Study questions: a minibinder against a DUF3806 domain protein

The target is a DUF3806 domain-containing protein from Bacillaceae, and the sequence shown may be only one domain of it. The binder is a minibinder of 76 residues. Its site on the target combines a strand (T115, R116, L117), greasy side chains (F102, I107, F118, F137, I141), the lysines K122 and K125, and the acids E114, E132, D133 and E140. Structures and binding effects here are all computed predictions; none is a measurement.

Target sequence: MKETKIENKINELCNLATEYASSFNKTLNYSVESITDLEDILDFYSKDLNGNILNKIIRRVKKSGPTENQINSMAHIWGAYLGEVIIRNSDCKIIWCNENVFGDGEIIHLIQDETRLFPIDKVYKRLINGKEDNVVFFYEIAVGSL

Starting binder, the first template: KDLPFPDIAILDENGEPVVPIPGAALVDILDESELREIAKRFKKRLSLEEVEKYAERAEDNPAAKRFFEKILELMR

Modelled complex:
């Protein structure tokens, strides 16, 4: 039951990611190389968000309202895609899970043996903070840390 | 609300967090023991040449470059 629900949700989010990417003339084909295309898409959204200083202040102070929900939705869509790229290109058995890791509630993330990867939260940070949270480097660190 | 949590967390055999990897921008907060564990894992997964290429790709991101260079030092 739990596994089927997570799998269905991830599949839907990834379908949205590939659909939205076609609007950017990008083909998200789950290759490692497509992470560069993903980073370009995230850079577009991040520049728009970071260019509006007032909206940044409101989001950081309250974390409420439609703007926060939009950022969270983007983080799930693009983060699910990033996680699937990791899964499909790894020799290791990596699965999605929804667990309370840090005591603050359940988090959808990836697990492989002793290692947990948080691509959804990484995309959230990429959108809020900008290029310092580049997802290409996240992938490279993840590959080495498995 | 919630504080940013790590990009990656490595747990010990008891399931407790040992190495929180907060992202390249915060690599300087990792202690020697944490960096050695990451380097040990990198050494199992990647060649020195592959990690050298990661550092070269990060030329315009000083924090990421610094991270990969520290890992390389410990892999050698």
């Amino acid at each position: 039951m739990k596994e089927t629900k997570i799998e269905n949700k991830i599949n839907e989010l990834c379908n949205l990611a590939t659909e939205y990417a076609s609007s950017f003339n990008k083909t998200l084909n789950y290759s490692v190389e497509s992470i560069t295309d993903l980073e370009d898409i995230l850079d577009f959204y991040s520049k728009d968000l970071n260019g509006n200083i007032l909206n940044k202040i409101i989001r950081r102070v309250k974390k409420s309202g439609p703007t926060e929900n939009q950022i969270n939705s983007m983080a799930h869509i693009w983060g699910a895609y990033l996680g699937e790229v990791i899964i499909r290109n790894s020799d290791c058995k990596i699965i999605w899970c929804n667990e309370n890791v840090f005591g603050d509630g359940e988090i959808i993330h990836l697990i492989q043996d002793e290692t947990r990867l948080f691509p959804i939260d990484k995309v959230y940070k990429r959108l809020i903070n900008g290029k310092e949270d580049n997802v290409v480097f996240f992938y490279e660190i993840a590959v080495g840390s498995l | 609300k919630d504080l940013p949590f790590p990009d990656i967390a490595i747990l010990d055999e008891n399931g407790e967090p040992v190495v929180p990897i907060p992202g390249a921008a915060l690599v300087d907060i990792l202690d020697e023991s944490e960096l050695r564990e990451i380097a040990k894992r990198f050494k199992k997964r990647l060649s020195l040449e592959e990690v050298e290429k990661y550092a070269e790709r990060a030329e315009d991101n000083p924090a990421a470059k610094r991270f990969f260079e520290k890992i390389l030092e410990l892999m050698r």

Each mutant below is compared with the template, meaning the best design so far.

1. In the template, F5 sits in a loop, packs against the target's F102, I107, F118 and D121, and hydrogen-bonds to K125 through its backbone. A24 (loop) only grazes I141, and I38 (helix 1) only grazes S145. What does the triple substitution F5→H, A24→V, I38→D do to the strength of the complex? It is predicted to weaken it greatly, so the template stays. The model finds no placement it can trust, so no new contacts can be read. One possible reason is that I38→D puts a charge where a greasy side chain was, but the three substitutions are not separated.

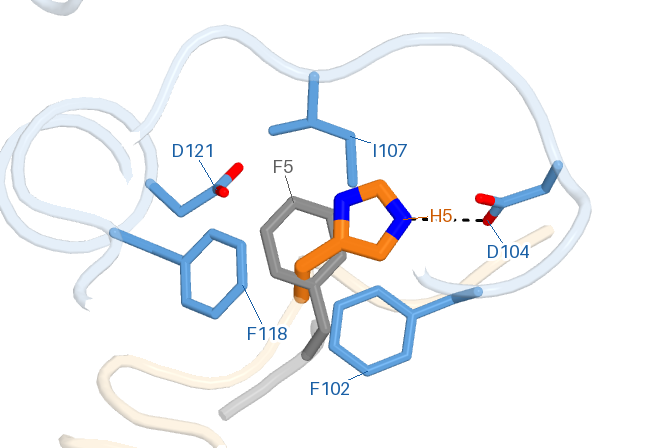
Close-up of F5→H, with the old side chain in gray, the new one in orange and the target's F102, D104, I107, F118 and D121 in blue. Dashes in these pictures mark polar contacts in a single prediction; the description keeps to bonds found in a majority of the models.

2. On helix 2, Y54 packs against the target's E140 and R57 forms a salt bridge with it, while I38 on helix 1 lies at the edge of S145. If I38→S, Y54→R and R57→I were made together, would binding to the target suffer? Yes, the prediction is that it would suffer badly, and the template is kept. Again the modelled position is unreliable. R57→I removes a positive charge that pairs with E140, which may hurt, although Y54→R brings another one close by, so the blame stays open.

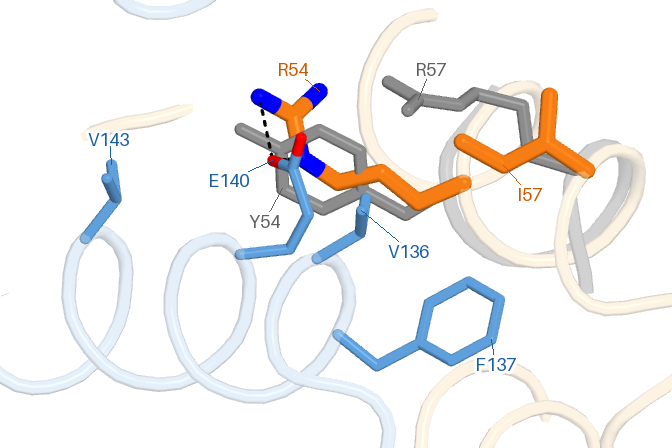
Close-up of Y54→R and R57→I, with the target's V136, F137, E140 and V143.

3. L11, on strand 1, pairs backbone to backbone with the target's E114 and packs on R116. Y54 packs on E140, and N61, in a loop, packs on F137. Can you tell me, please, whether binding to the target gets worse or better with the L11→Y, Y54→M, N61→F variant? Better, most likely, and Y11, M54 and F61 all enter the template. Y11 and M54 keep the contacts of the residues they replace. F61 still packs on F137 and adds K131, while I21 now reaches I141. A plausible reason is that an aromatic ring suits F137 better than a small polar side chain, though the trio is tested only as a group.

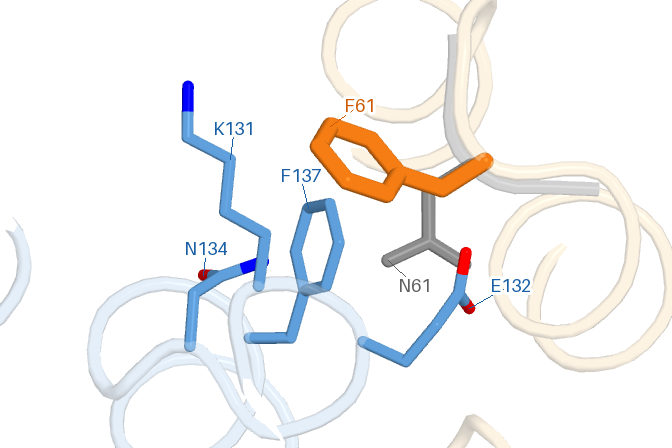
Close-up of N61→F, with the target's K131, E132, N134 and F137.

4. Imagine a version of this binder that differs from the template only by P22→N, G23→Q and A24→R, all in one loop. The old residues hardly meet the target: P22 is near K125, G23 near K122 and A24 near I141. How would its affinity for the target compare? Lower, by prediction, so the template does not change. Yet Q23 now packs on K122 and D133, and its side chain hydrogen-bonds to K122 and to the backbone of E132, N134 and F138. R24 forms a salt bridge with D133. These gains do not explain the loss; one possible cost is that I21 no longer packs on the greasy I141.

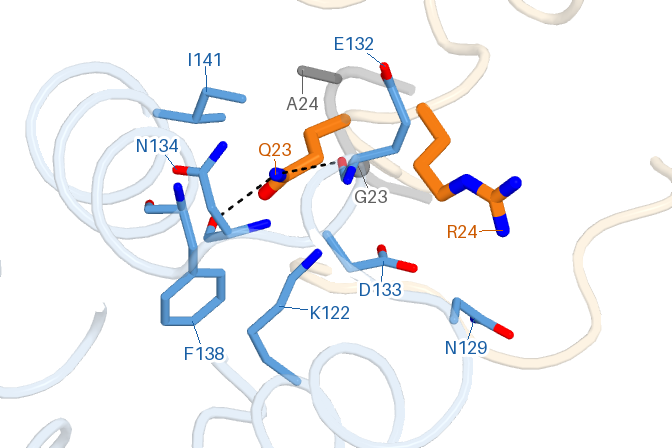
Close-up of G23→Q and A24→R, with the target's K122, N129, E132, D133, N134, F138 and I141.

5. D7, on strand 1, forms salt bridges with the target's K122 and K125, packs on K122 and F138, and pairs with F118 through its backbone. I10, on the same strand, skims E114 and T115, and R57 holds E140 by a salt bridge. Is the combination D7→F, I10→H, R57→V harmful or helpful to the complex with the target? Harmful, and by a wide margin, according to the model; the template stands. No dependable pose emerges. D7→F takes away the negative charge that faces two lysines, which is a likely contributor but not an isolated one.

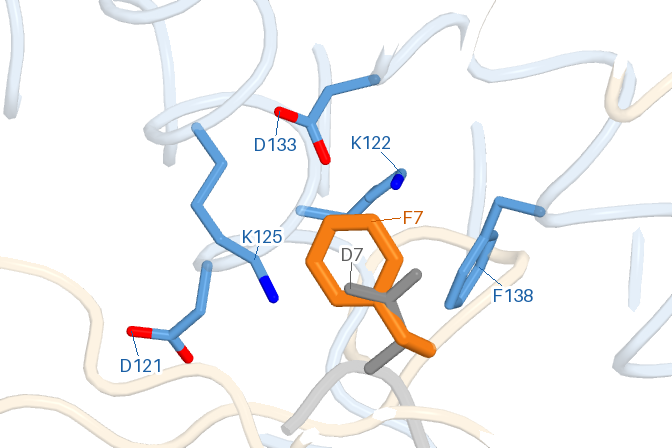
Close-up of D7→F laid onto the earlier design's pose, with the target's D121, K122, K125, D133 and F138.

6. F5 packs on the target's F102, I107, F118 and D121. R41, on helix 1, packs on S145 and hydrogen-bonds to T115 and to the backbone of S145. F61 packs on K131 and F137. What does making F5→S, R41→K and F61→N together do to the strength of the complex? It weakens it, the model predicts, and none of the three is kept. S5 retains only the backbone hydrogen bond to K125. K41 loses its hydrogen bonds but gains a salt bridge with E114, and N61 touches F137 but not K131. Perhaps the small, polar N61 offers F137 too little greasy surface.

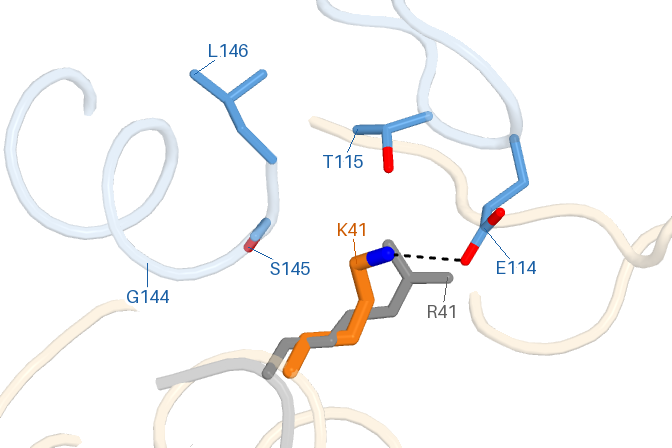
Close-up of R41→K, with the target's E114, T115, G144, S145 and L146.

7. A25, in a loop, packs on the target's E132. F42, on helix 1, packs on G144 and pairs with it through the backbone, and R57 forms its salt bridge with E140. If A25→L, F42→W and R57→Y were made, would binding to the target suffer? Yes, severely, by prediction, so the template is retained. Some contacts do grow: L25 adds N129, while W42 packs on I141 and hydrogen-bonds to S145. However, the backbone pairing at G144 is gone, and Y57 rests on V136 and F137 instead of E140. Losing the charge pair with E140 may outweigh the gains.

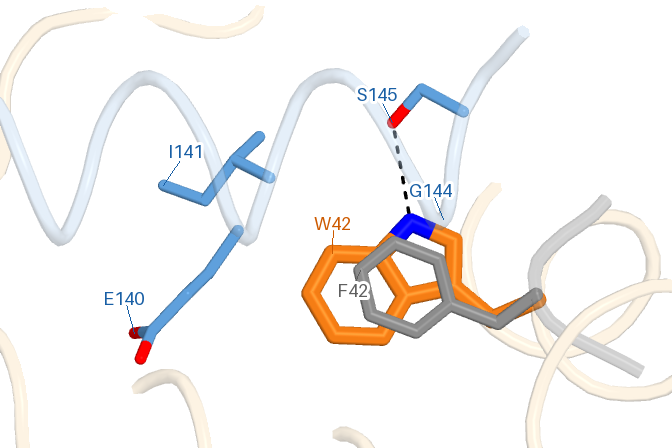
Close-up of F42→W, with the target's E140, I141, G144 and S145.

8. D7 faces the target's K122 and K125 with its negative charge, A9 pairs with R116 backbone to backbone, and F67, on helix 3, packs on I141. Can you tell me, please, whether binding to the target gets worse or better with the D7→M, A9→W, F67→I variant? Much worse, most likely, and the template carries on as it was. The modelled pose is too uncertain to read contacts from. M7 is uncharged and cannot form a salt bridge with the lysines, which may be part of the cause.

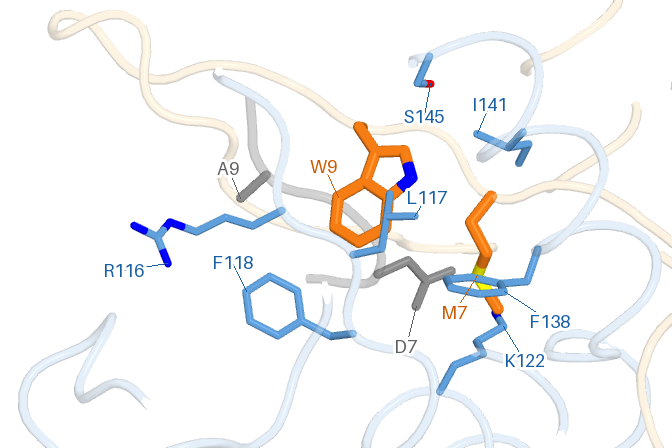
Close-up of D7→M and A9→W laid onto the earlier design's pose, with the target's R116, L117, F118, K122, F138, I141 and S145.

9. Imagine a version of this binder that differs from the template only by F5→Y, L46→S and F68→I. F5 lies among the target's F102, I107, F118 and D121; L46, in a loop, packs on G144; and F68, on helix 3, packs on I141. How would its affinity for the target compare? Far lower, the computation suggests, and the template remains. The model cannot place this mutant with confidence. L46→S swaps a greasy side chain for a small polar one, which may cost some packing, but nothing here shows which substitution matters most.

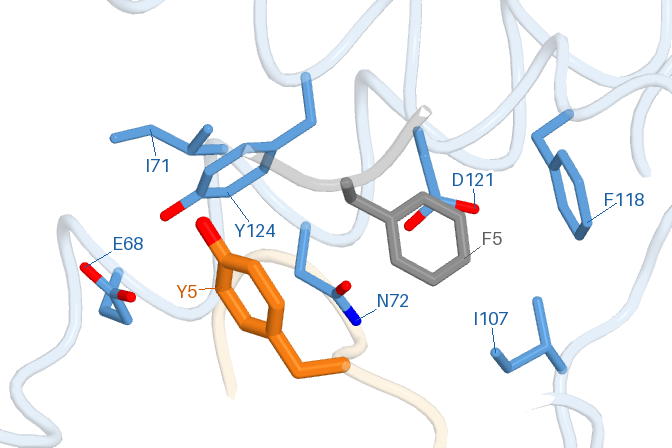
Close-up of F5→Y laid onto the earlier design's pose, with the target's E68, I71, N72, I107, F118, D121 and Y124.

10. A24 barely meets the target's I141, A58 on helix 2 packs on F137, and F61 packs on F137 and K131. Is the set A24→R, A58→S, F61→K harmful or helpful to the complex with the target? Harmful, and strongly so, by prediction; the template is left alone. No trustworthy arrangement comes out of the modelling. A likely factor is that F61→K gives up an aromatic ring beside F137 and brings a positive charge towards the equally positive K131.

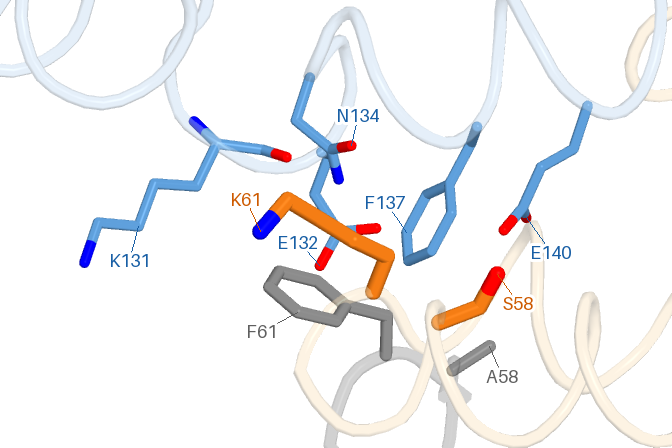
Close-up of F61→K and A58→S laid onto the earlier design's pose, with the target's K131, E132, N134, F137 and E140.

11. G23 barely reaches the target's K122, L48 on helix 2 has no steady contact with the target, and A64 on helix 3 packs on F137. What does the triple substitution G23→Q, L48→I, A64→L do to the strength of the complex? It is predicted to strengthen it, so Q23, I48 and L64 join the template. L64 still packs on F137, Q23 has only light contacts, and I48 has none. Nearby, A24 packs on E132 and its backbone hydrogen-bonds to D133. The larger greasy side chain at 64 probably covers F137 better, though its share of the gain is not isolated.

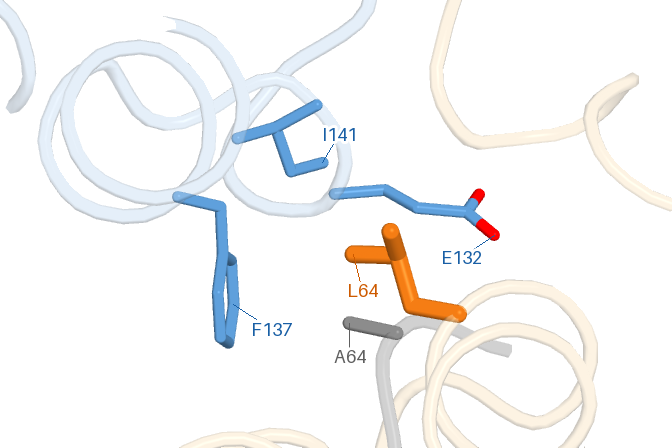
Close-up of A64→L, with the target's E132, F137 and I141.

12. K1, in a loop, has no steady contact with the target. F5 packs on F102, I107, F118 and D121, and A9 pairs with R116 through its backbone. If K1→Q, F5→S and A9→V were made, would binding to the target suffer? No, it is expected to hold about steady, and with no improvement the template keeps K1, F5 and A9. S5 still packs on F102 and keeps its backbone hydrogen bond to K125. V9 keeps the pairing with R116 and also packs on F102, which may offset some of the greasy contact lost at position 5.

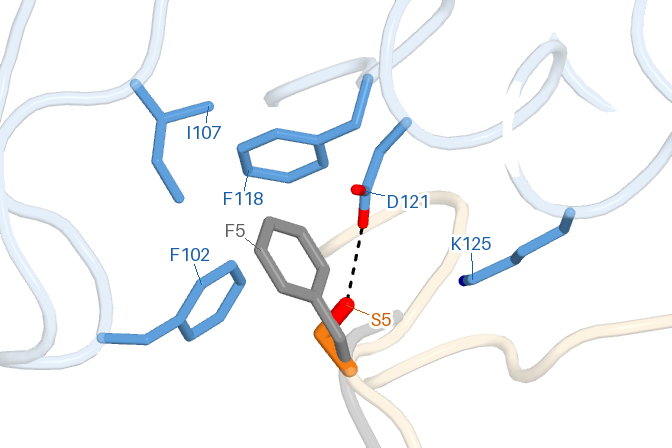
Close-up of F5→S, with the target's F102, I107, F118, D121 and K125.

13. P6, in a loop, packs on the target's F102; I21, on strand 2, packs on I141; and L64 packs on F137. Can you tell me, please, whether binding to the target gets worse or better with the P6→D, I21→Y, L64→E variant? Far worse, most likely, and the template is unchanged. The model now docks the binder elsewhere on the target: Y21 lies against Y45, D48, P66 and M74, E64 meets T67 and N69, and D6 touches nothing steadily. A charged E64 is a poor match for the greasy F137, which may help to push the binder off its original site.

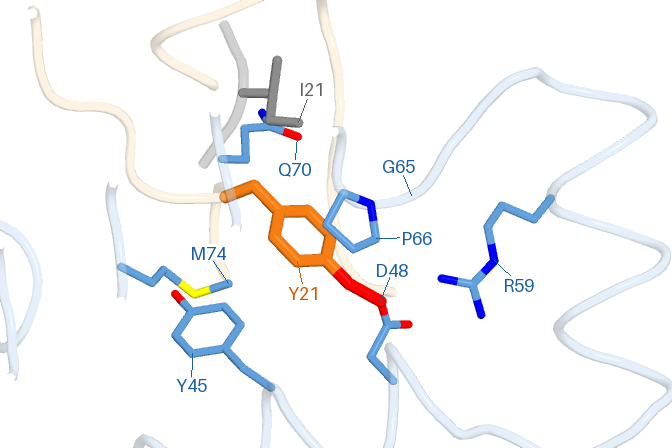
Close-up of I21→Y, with the old binder laid onto the new pose and the target's Y45, D48, R59, G65, P66, Q70 and M74.

14. Imagine a version of this binder that differs from the template only by A24→R, A25→K and R45→K. A24 packs on the target's E132 and D133, with a backbone hydrogen bond to D133. A25 just brushes E132, and R45, on helix 1, packs on L146. How would its affinity for the target compare? Much lower, by prediction, and the template holds. R24 does form salt bridges with E132 and D133, but its backbone bond to D133 is gone. K25 has no steady contact, and K45 is only loosely placed. I21 and F42 also leave I141, and that lost greasy packing may cost more than the new charge pairs return.

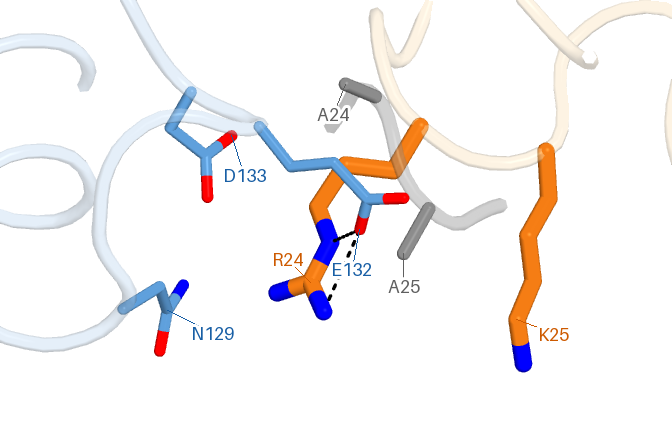
Close-up of A24→R and A25→K, with the target's N129, E132 and D133.

15. I8, on strand 1, packs on the target's L117, F138, I141 and A142. E13, in a loop, skims E114, and R57 packs on F137 and forms a salt bridge with E140. Is the combination I8→V, E13→D, R57→K harmful or helpful to the complex with the target? Very harmful, the model predicts, so the template stays in place. K57 keeps both of the old contacts, so they do not explain the drop. V8 packs only on L117, and its smaller side chain probably fills the greasy pocket less well. I21 also loses I141, and A24 loses E132 and D133.

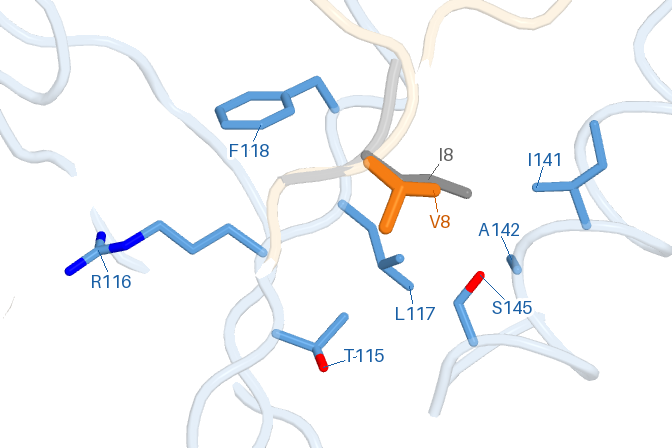
Close-up of I8→V, with the target's T115, R116, L117, F118, I141, A142 and S145.

16. A25 lies at the fringe of the target's E132, E37 on helix 1 has no steady contact, and F61 packs on K131, E132 and F137. What does making A25→H, E37→R and F61→N together do to the strength of the complex? It is predicted to weaken it heavily, and the template goes forward unaltered. No reliable pose is available to show the new contacts. F61→N again replaces an aromatic ring at F137 with a small polar group, which is a reasonable suspect but not a proven one.

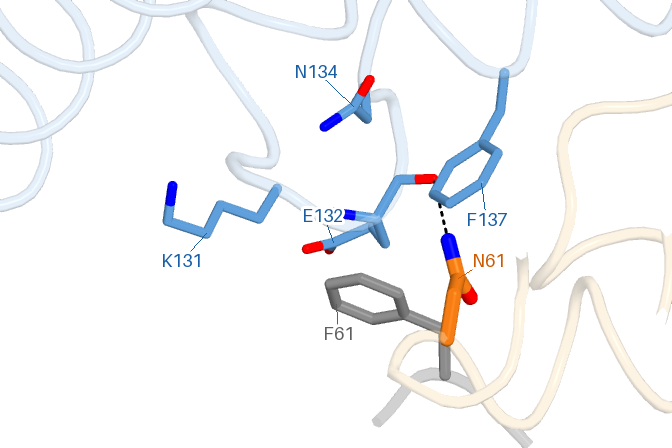
Close-up of F61→N, with the target's K131, E132, N134 and F137.

17. E13 grazes the target's E114, A24 packs on E132 and D133 with a backbone hydrogen bond to D133, and R45 packs on L146. If E13→L, A24→L and R45→I were made, would binding to the target suffer? Yes, very much so, by prediction, and the template is kept. The pose is too doubtful to interpret. A greasy L24 is an awkward neighbour for two acids and may contribute, but the old contacts alone do not settle the cause.

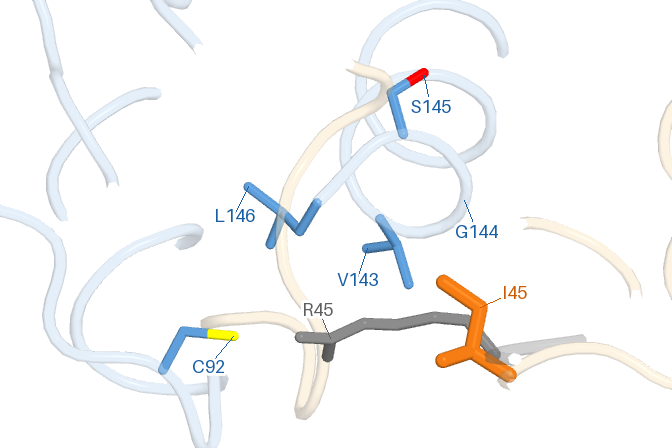
Close-up of R45→I laid onto the earlier design's pose, with the target's C92, V143, G144, S145 and L146.

18. Y11 pairs with the target's E114 through its backbone and packs on R116, F61 packs on K131, E132 and F137, and L64 packs on F137. Can you tell me, please, whether binding to the target gets worse or better with the Y11→L, F61→N, L64→A variant, which restores the starting residue at each position? Far worse, most likely, so the template keeps Y11, F61 and L64. L11 makes the same contacts as Y11. N61 and A64 still touch F137, and the N61 side chain hydrogen-bonds to the backbone of K131, but both are smaller. Reduced greasy cover over F137 is the likeliest reason. I21 also loses I141, and A24 loses its contacts with E132 and D133.

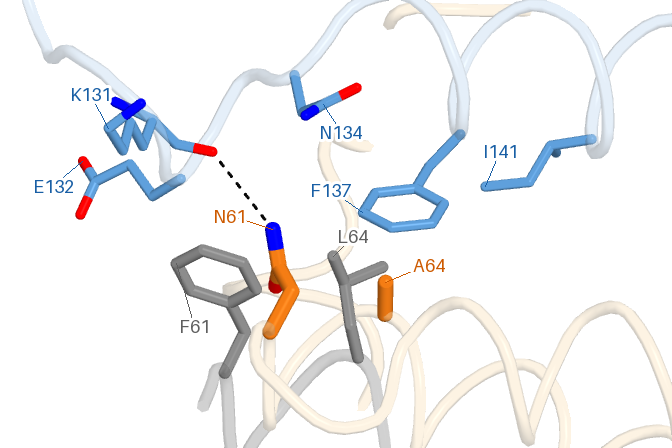
Close-up of F61→N and L64→A, with the target's K131, E132, N134, F137 and I141.

The best design overall is therefore the mutant from question 11. It differs from the starting binder by L11→Y, G23→Q, L48→I, Y54→M, N61→F and A64→L, and its predicted binding is far stronger.

Final binder: KDLPFPDIAIYDENGEPVVPIPQAALVDILDESELREIAKRFKKRLSIEEVEKMAERAEDFPALKRFFEKILELMR

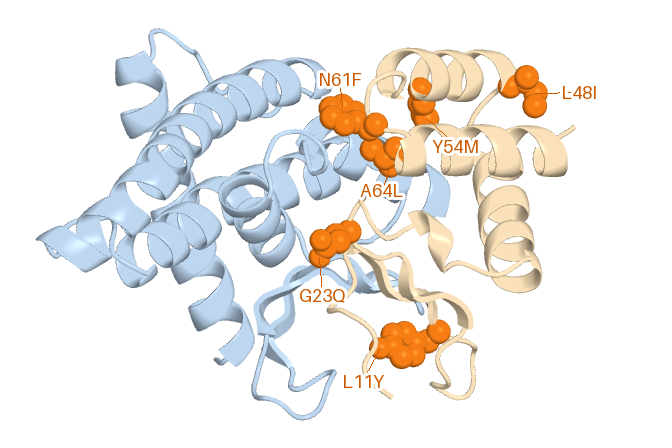
The whole final complex, with the target in pale blue, the binder in pale orange and the side chains that differ from the start as orange spheres.

What does this target want from a binder? The predictions favor a strand whose backbone pairs with the target's E114, R116 and F118, as positions 11, 9 and 7 do. Position 7 should carry an acid for K122 and K125; both uncharged replacements occur in mutants that fare far worse. Position 8 favors a full-sized greasy side chain such as I.

F137 wants greasy cover. F at 61 and L at 64 arrive in improving mutants, while N or K at 61, and E or A at 64, appear only in losing ones. I141 is met by greasy residues at 8, 21, 42, 67 and 68, and contact from I21 disappears in several of the weaker mutants.

R57 pairs with E140, and every replacement tried there accompanies a large predicted loss. That includes K, which keeps the salt bridge, so charge alone may not be enough. Position 24 seems best left as a small A, because R, V and L all occur in losing groups even when R gains salt bridges. Position 5 is less clear: S is tolerated in one group and part of a loss in another.

What to avoid, then, is polar or charged side chains against F137, uncharged ones facing the two lysines, and new salt bridges that come at the expense of greasy packing on I141. Since substitutions are always made in threes, each of these lessons is a strong hint rather than a proof.